Biochemist: A phenylalanine sits beside a tryptophan on one helix of our site, in a DUF7344 domain-containing protein from Halomicrobium.

The target is: MSTTSLCLTADAWDDVFHALSAGLRRHVVLALNEASPEEWVQLPEAIAKRADVPGEESVRVQLHHIHLPVLAERDYVEWEADPLRVRRGPAFAEVGSAVECLVEETGGLPEQLVAGRTCAEPVERR

The starting 75-residue minibinder is: SDDDDDTLDIIDFLFFLALAIAKRLPNLSADDIQAMAAAFRRFFKHITDDDNLELYPEMEKEFEKIIEKKKKRKS

This is the structural model for those sequences.
């Protein structure tokens, strides 16, 4: 059985929730869960089927300037530009285990990773 | 893109993520789950930009059910 290291501190839980608050970041983590631990995964190709708006250039810009830096700051991933690619970082297990729990609980993939449900806040489409 | 991340969608996703973690990682104690729930409440206040806003009652009930289950089994 795994040790108790997944999210033992309050800061670790905060970091996991913030990292997984964007759909593109969730799909990067999912792609890396499916890859071998030391494997480089090319982006956006590895997550292209997830993109709701299939503008490959827009997705690449967001990954490069927003999402990969966010994930890398906490050592969840390591990444390179030209070609754009990503692999697991030293702290990847924290986010990878969390996403795997959700995938296992829902019995499937990606609607739970992509789509939400309206809850208690006023609902306004953006 | 920002446009496909609705605040309510993010809240729902992360709530279900937290429940899945609590259900599927059996080594988490009641205290561990309380710490996770506290982090979720901080995130909720952050994303809604309202430090006074309380979490939805049904979400609180779900956390309480799991925490009580962990305490009852331990005793």
């Amino acid at each position: 059985m795994s040790t108790t290291s997944l999210c033992l501190t309050a800061d670790a839980w905060d970091d996991v929730f913030h990292a997984l608050s964007a759909g593109l970041r969730r799909h990067v983590v999912l792609a890396l869960n499916e890859a071998s631990p030391e494997e480089w995964v090319q982006l956006p190709e590895a997550i292209a089927k997830r993109a709701d708006v299939p503008g490959e250039e827009s997705v690449r810009v967001q990954l490069h300037h927003i999402h990969l830096p966010v994930l890398a700051e906490r050592d969840y991933v390591e990444w390179e530009a030209d070609p754009l690619r990503v692999r697991r970082g030293p702290a990847f297990a924290e986010v990878g285990s969390a996403v795997e729990c959700l995938v296992e609980e829902t019995g499937g993939l990606p609607e739970q990773l992509v789509a939400g449900r309206t809850c208690a806040e006023p609902v306004e489409r953006r | 893109s920002d446009d496909d991340d609705d605040t309510l969608d993010i809240i729902d996703f992360l709530f279900f993520l937290a429940l899945a973690i609590a259900k599927r990682l059996p080594n988490l104690s009641a205290d561990d789950i309380q710490a996770m729930a506290a982090a979720f409440r901080r995130f909720f206040k952050h994303i809604t930009d309202d430090d006074n806003l309380e979490l939805y009652p049904e979400m609180e009930k779900e956390f309480e059910k799991i925490i009580e289950k962990k305490k009852k089994r331990k005793s």

Structural biologist: Every structure and binding change here is a computed prediction, not an observation. Each mutant carries swaps in the baseline, the best binder so far.

Biochemist: Can I order L14D+L17M without losing binding?

Structural biologist: No, predicted binding drops sharply. In binder helix 1, Leu14 rests against target Phe17 and Leu20, and Leu17 against target Ala98 and Leu102. The mutant has no reliable placement. Burying aspartate's charge is a plausible cause, though both swaps come together.

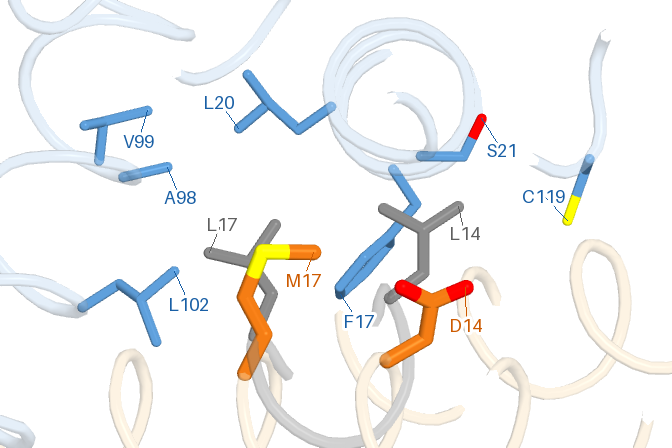
L14D+L17M, with old side chains gray, new ones orange, and target residues including Phe17, Leu20 and Leu102 blue. The close-ups each come from a single predicted structure, whose polar contacts are dashed; the description keeps to bonds found in a majority of the models.

Biochemist: Where does L14A stand against the baseline?

Structural biologist: Behind it, as modelled. Alanine still touches target Phe17 but misses Leu20. The binder shifts, and its Ile10 and Leu17 lose target Ser21 and Leu102, respectively. Leucine's reach seems to help seat the helix.

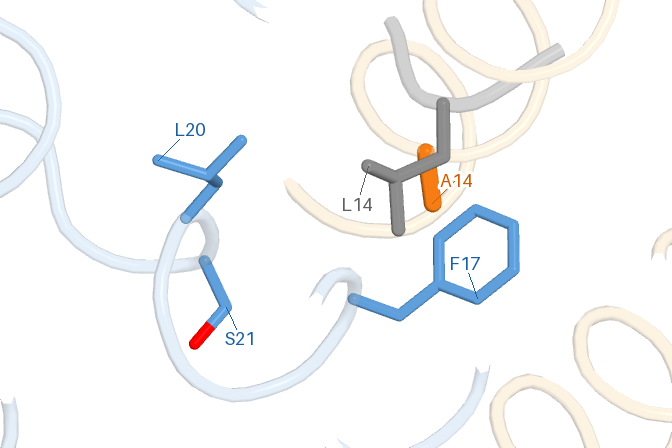
L14A beside target Phe17, Leu20 and Ser21.

Biochemist: Would L25F outcompete the baseline?

Structural biologist: No, it is predicted to lose. This loop position keeps target Leu6 and Cys101, but neighboring binder Arg24 loses its salt bridge to target Glu105, perhaps disturbed by the larger ring.

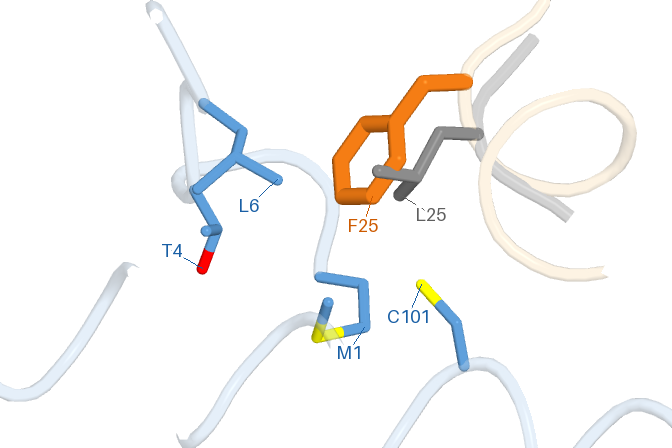
L25F near target Leu6 and Cys101.

Biochemist: Does F44L bind more or less avidly?

Structural biologist: Far less avidly, by prediction. Neither side chain at this helix 2 position steadily touches the target, so direct contacts don't explain it. The binder shifts, bringing its Leu28 onto target Trp13; the phenylalanine may support the binder's own fold.

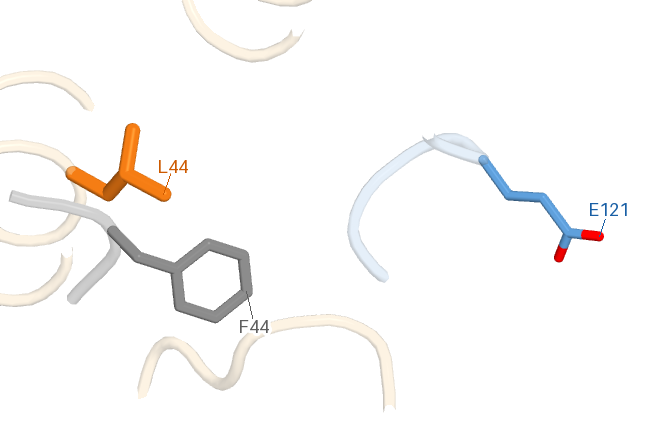
F44L with target Glu121.

Biochemist: Is T7V+L17M safe to order?

Structural biologist: Yes, predicted binding improves, and this becomes the baseline. Binder position 7 makes no lasting contact either way. As the binder shifts, its Met17 keeps target Ala98 and Leu102 and adds Phe17 and Leu20. Flexible methionine plausibly bridges these hydrophobic patches better, although neither swap is tested alone.

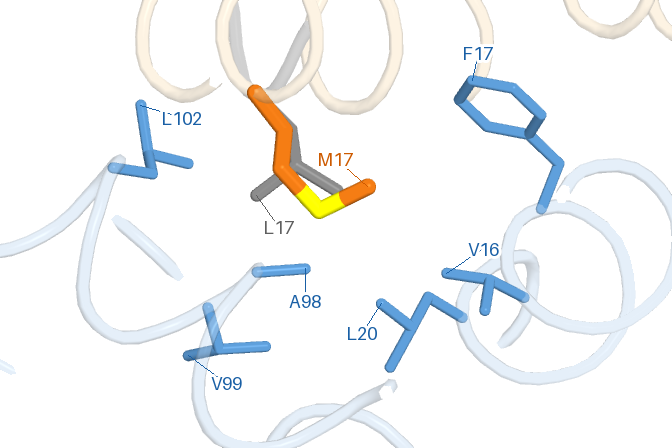
L17M among target Phe17, Leu20, Ala98 and Leu102.

Biochemist: Where does D2G+D3K rank?

Structural biologist: About level in predicted binding, so the baseline stays. Near the binder's N-terminus, Gly2 gives up a hydrogen bond to target Gln62, and Lys3 a faint contact with target Arg117. The binder shifts, but those interactions appear dispensable.

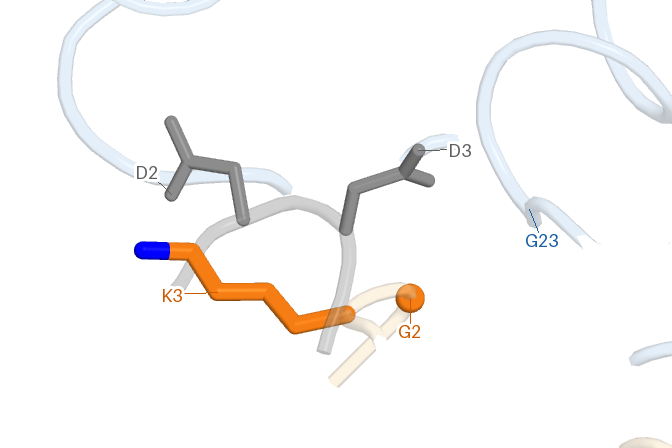
D2G+D3K near target Gly23, with the old binder overlaid on the new pose.

Biochemist: Could I21E beat the baseline to the target?

Structural biologist: No, it is expected to lose. Like isoleucine, glutamate at this helix 1 position meets target Trp13, Ala98 and Cys101, probably a poor environment for a charge. Binder Leu25 also loses target Leu6, and binder Met36 loses target Phe17.

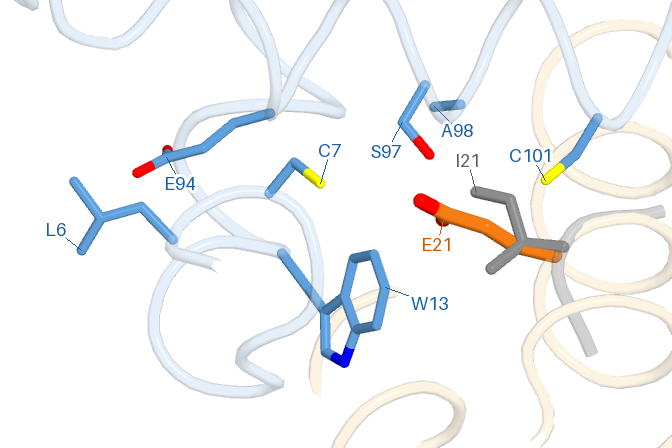
I21E against target Trp13, Ala98 and Cys101.

Biochemist: Is M36F+F43N more avid or less?

Structural biologist: Much less, in the prediction, with no dependable bound arrangement. In binder helix 2, Met36 covers target Trp13 and Phe17, while Phe43 covers target Phe17 and Ser21. Crowding at the first position or lost aromatic surface at the second could be responsible.

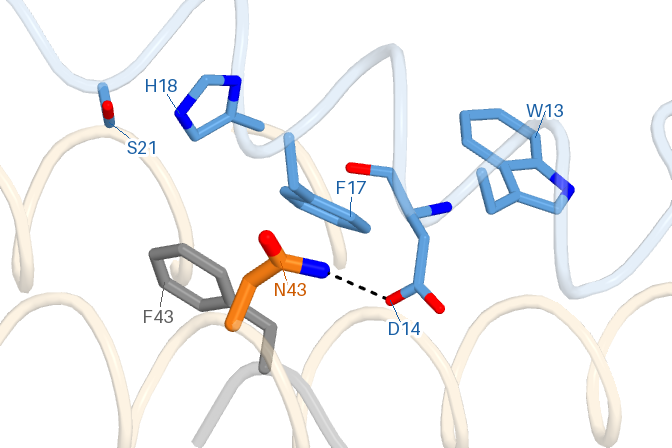
F43N beside target Phe17, His18 and Ser21.

Biochemist: Can I order D9Y+A39W and keep binding?

Structural biologist: No, computed binding falls steeply, and no convincing complex emerges. Binder Asp9, in helix 1, normally hydrogen-bonds to the backbone of target Thr118. Binder Ala39, in helix 2, nestles against target Trp13, Asp14 and Phe17. Tryptophan may not fit there, but either swap could hurt.

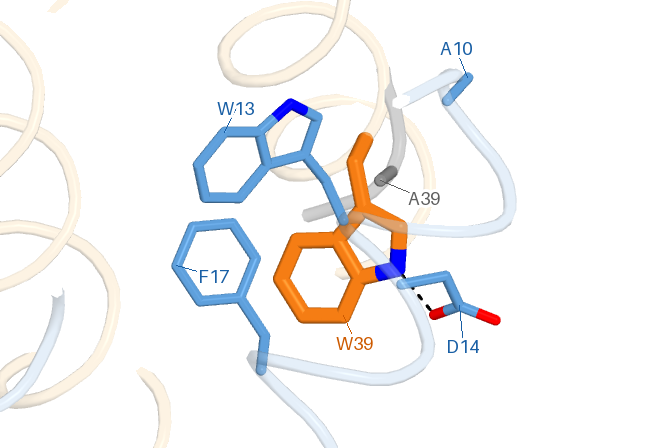
A39W facing target Trp13, Asp14 and Phe17.

Biochemist: How does F40Y compare with the baseline?

Structural biologist: It is modelled as roughly level and isn't kept. Both rings reach from helix 2 to target Phe17, suggesting the added hydroxyl is tolerated without helping.

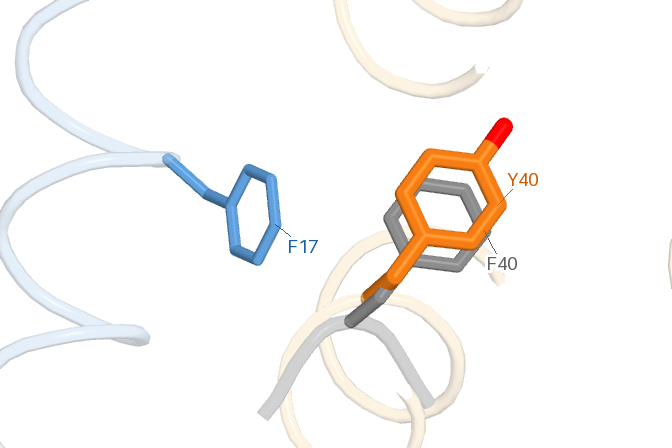
F40Y beside target Phe17.

Biochemist: Would M17S win a competition with the baseline?

Structural biologist: No, it is predicted to lose heavily. Methionine spans target Phe17, Leu20, Ala98 and Leu102, whereas small, polar serine only grazes Leu102. That probably leaves a hydrophobic hollow unfilled.

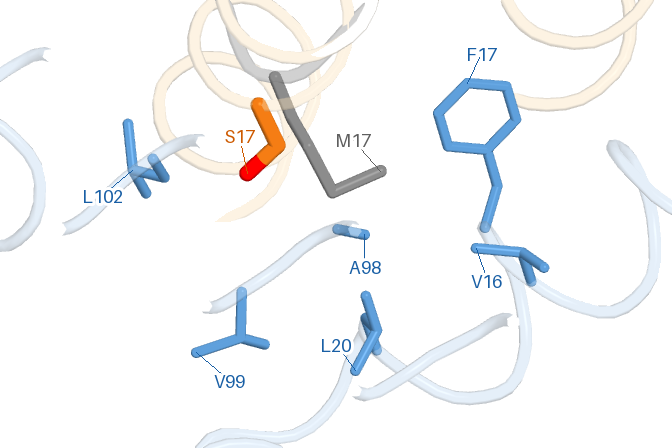
M17S amid target Phe17, Leu20, Ala98 and Leu102.

Biochemist: Does R24Y+A39E hold on more or less tightly?

Structural biologist: Far less tightly, as computed. At the end of helix 1, binder Tyr24 cannot replace arginine's salt bridges to target Glu104 and Glu105. Binder Glu39 brings negative charge near target Asp14, which loses its bridge to binder Arg42. Both swaps look ill suited to acidic neighbors, and their effects can't be separated.

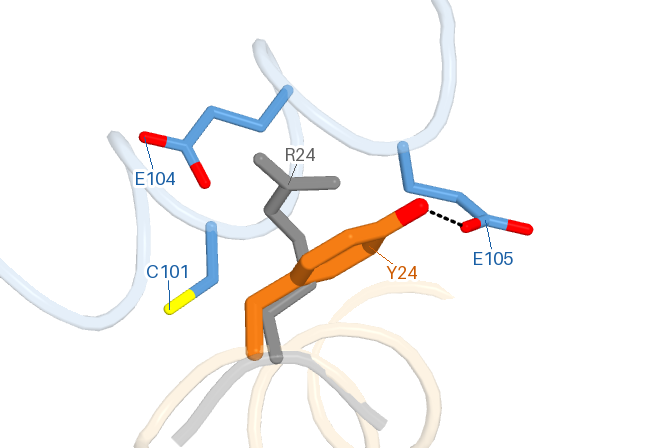
R24Y near target Cys101, Glu104 and Glu105.

Biochemist: Could I safely order D2S?

Structural biologist: Yes, binding is expected to hold steady, leaving the baseline unchanged. Serine drops the hydrogen bond to target Gln62, again suggesting that bond contributes little.

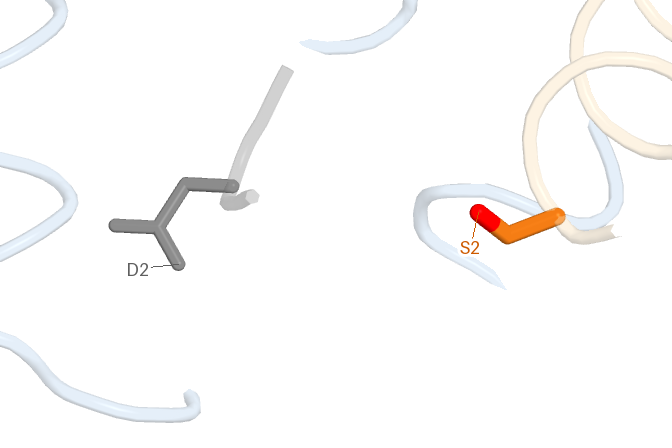
D2S, with the old binder overlaid on the new pose and no target residue close enough to draw.

Biochemist: And where does D3S stand?

Structural biologist: About even in the prediction, and it isn't carried forward. Aspartate only brushes target Arg117 and serine has no lasting partner, so there seems little to lose.

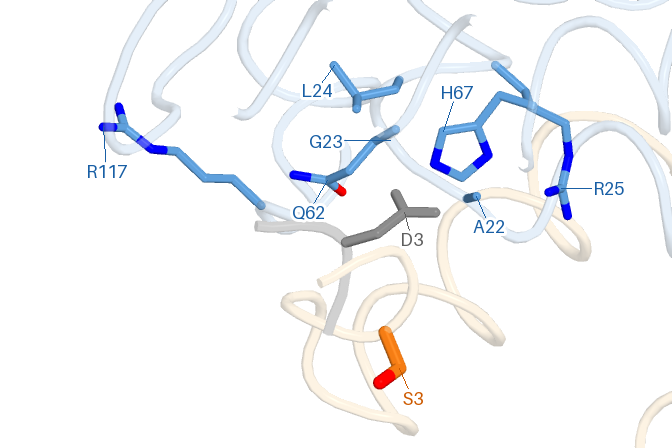
D3S with target Arg25, Gln62 and Arg117.

Biochemist: Would M36A outcompete the baseline?

Structural biologist: No, its modelled binding is weaker. Alanine keeps target Trp13 but falls short of Phe17. A new contact between binder Ala35 and target Ala10 apparently doesn't compensate.

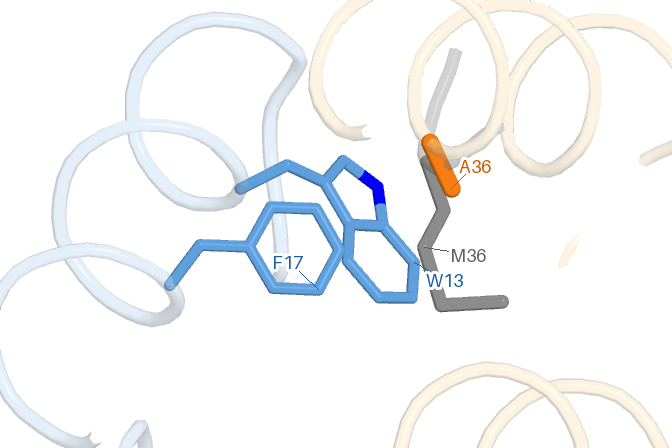
M36A beside target Trp13 and Phe17.

Biochemist: Does A18Q bind less or more avidly?

Structural biologist: Far less avidly, by prediction. This helix 1 position still touches target Phe17, but binder Leu14 loses target Leu20, while binder Met17 gains target Val99. The longer, polar glutamine may disrupt a snug fit.

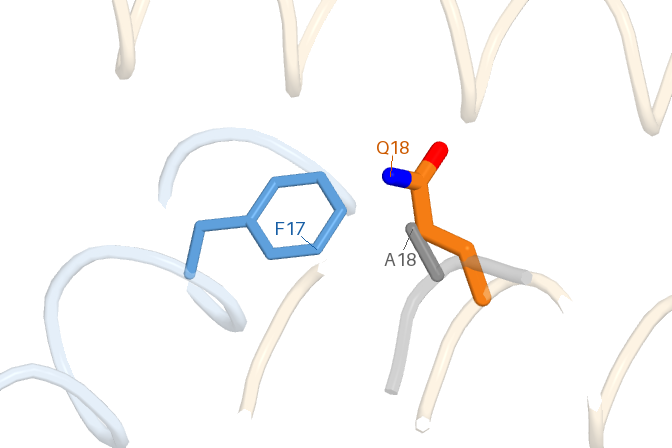
A18Q against target Phe17.

Biochemist: Can I order A39G without sacrificing binding?

Structural biologist: Yes, predicted binding improves, making this the baseline. Alanine presses on target Trp13, Asp14 and Phe17; glycine just skims them and Ala10. The binder resettles, its Leu14 gaining target Ser21 and its Phe16 gaining target Leu102 and Glu105. Some contacts go, including binder Arg42's bridge to target Asp14. Glycine usually destabilizes helices, but removing the methyl may allow better seating overall.

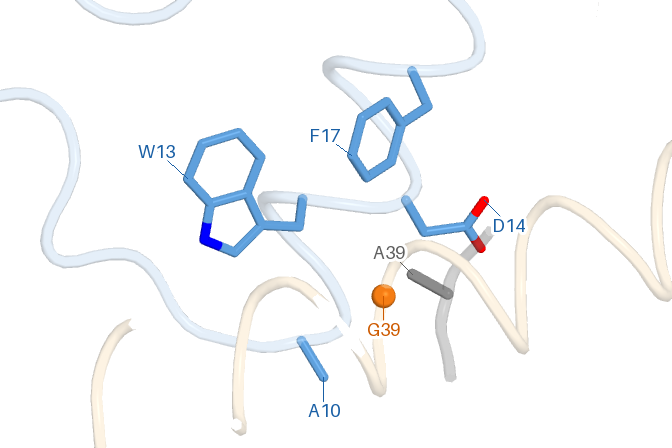
A39G facing target Ala10, Trp13, Asp14 and Phe17.

Biochemist: Where does D12R+L14F place?

Structural biologist: Behind the baseline, as computed. Binder position 12, in helix 1, has no steady partner either way. Binder Phe14 retains leucine's contacts, but binder Met17 and Ala18 lose target Phe17, and binder Ile10 loses target Ser21. The ring may wedge the surfaces apart, though arginine could contribute.

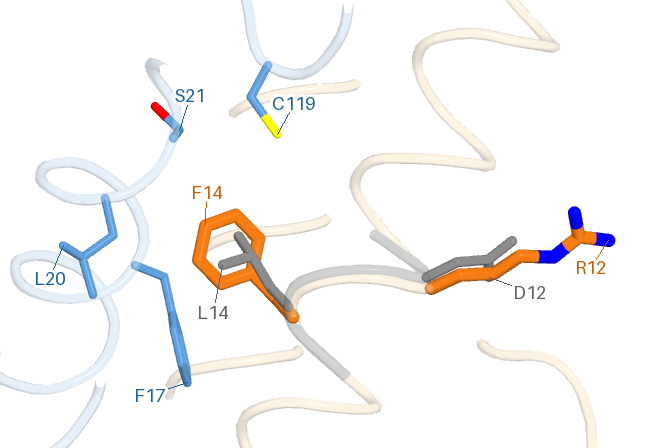
D12R+L14F with target Phe17, Leu20 and Ser21.

Biochemist: Would F13Q+G39R displace the baseline from the target?

Structural biologist: No, it is expected to lose by a wide margin. In helix 1, binder Gln13 keeps target Arg26 and Leu113, even hydrogen-bonding to Arg26, but gives up phenylalanine's contact with target Leu102. Binder Arg39 forms salt bridges to target Asp11 and Asp14, while the binder shifts and its Phe16 also leaves target Leu102. Lost hydrophobic packing or added bulk may outweigh the new polar bonds.

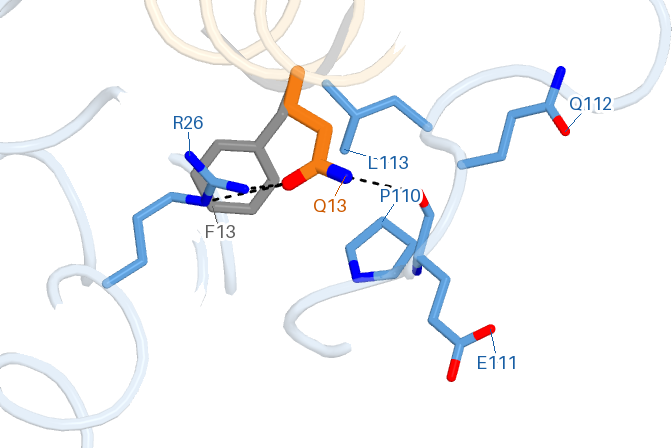
F13Q near target Arg26, Gln112 and Leu113, with the old binder overlaid on the new pose.

Biochemist: Which design comes out best overall?

Structural biologist: T7V+L17M+A39G, predicted to bind far better than the start, with a confidently modelled interface.

Its sequence is: SDDDDDVLDIIDFLFFMALAIAKRLPNLSADDIQAMAAGFRRFFKHITDDDNLELYPEMEKEFEKIIEKKKKRKS

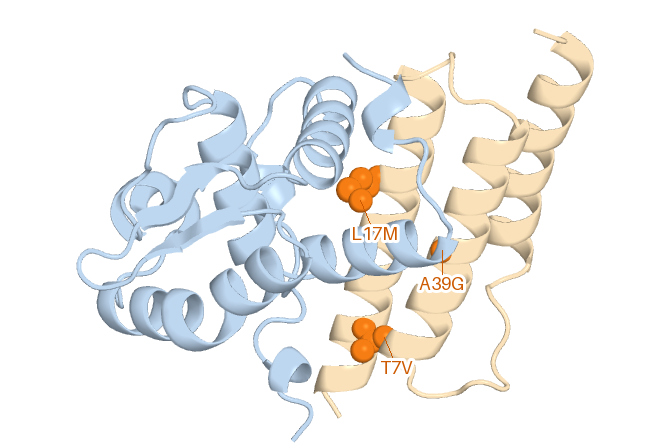
The final complex, target pale blue and binder pale orange, with orange spheres marking the side chains changed by T7V+L17M+A39G.

Biochemist: What does this target want from a binder?

Structural biologist: The predictions favor a closely fitted hydrophobic surface around target Phe17 and Trp13, extending to Leu20 and Leu102. On binder helix 1, that means leucine at 14, a long nonpolar chain such as methionine at 17, small alanine at 18 and isoleucine at 21. On helix 2, they favor methionine at 36 and glycine at 39, and accept phenylalanine or tyrosine at 40. Binder Leu25 is worth keeping, as is Phe44 despite its lack of steady target contact.

Paired swaps suggest, less firmly, keeping binder Phe13 and Phe43, with Arg24 facing the target's glutamates. Binder positions 2 and 3 look tolerant. The predictions disfavor charged or polar groups in the hydrophobic patch, shortening the side chains that reach into it, and added bulk where the helices meet closely.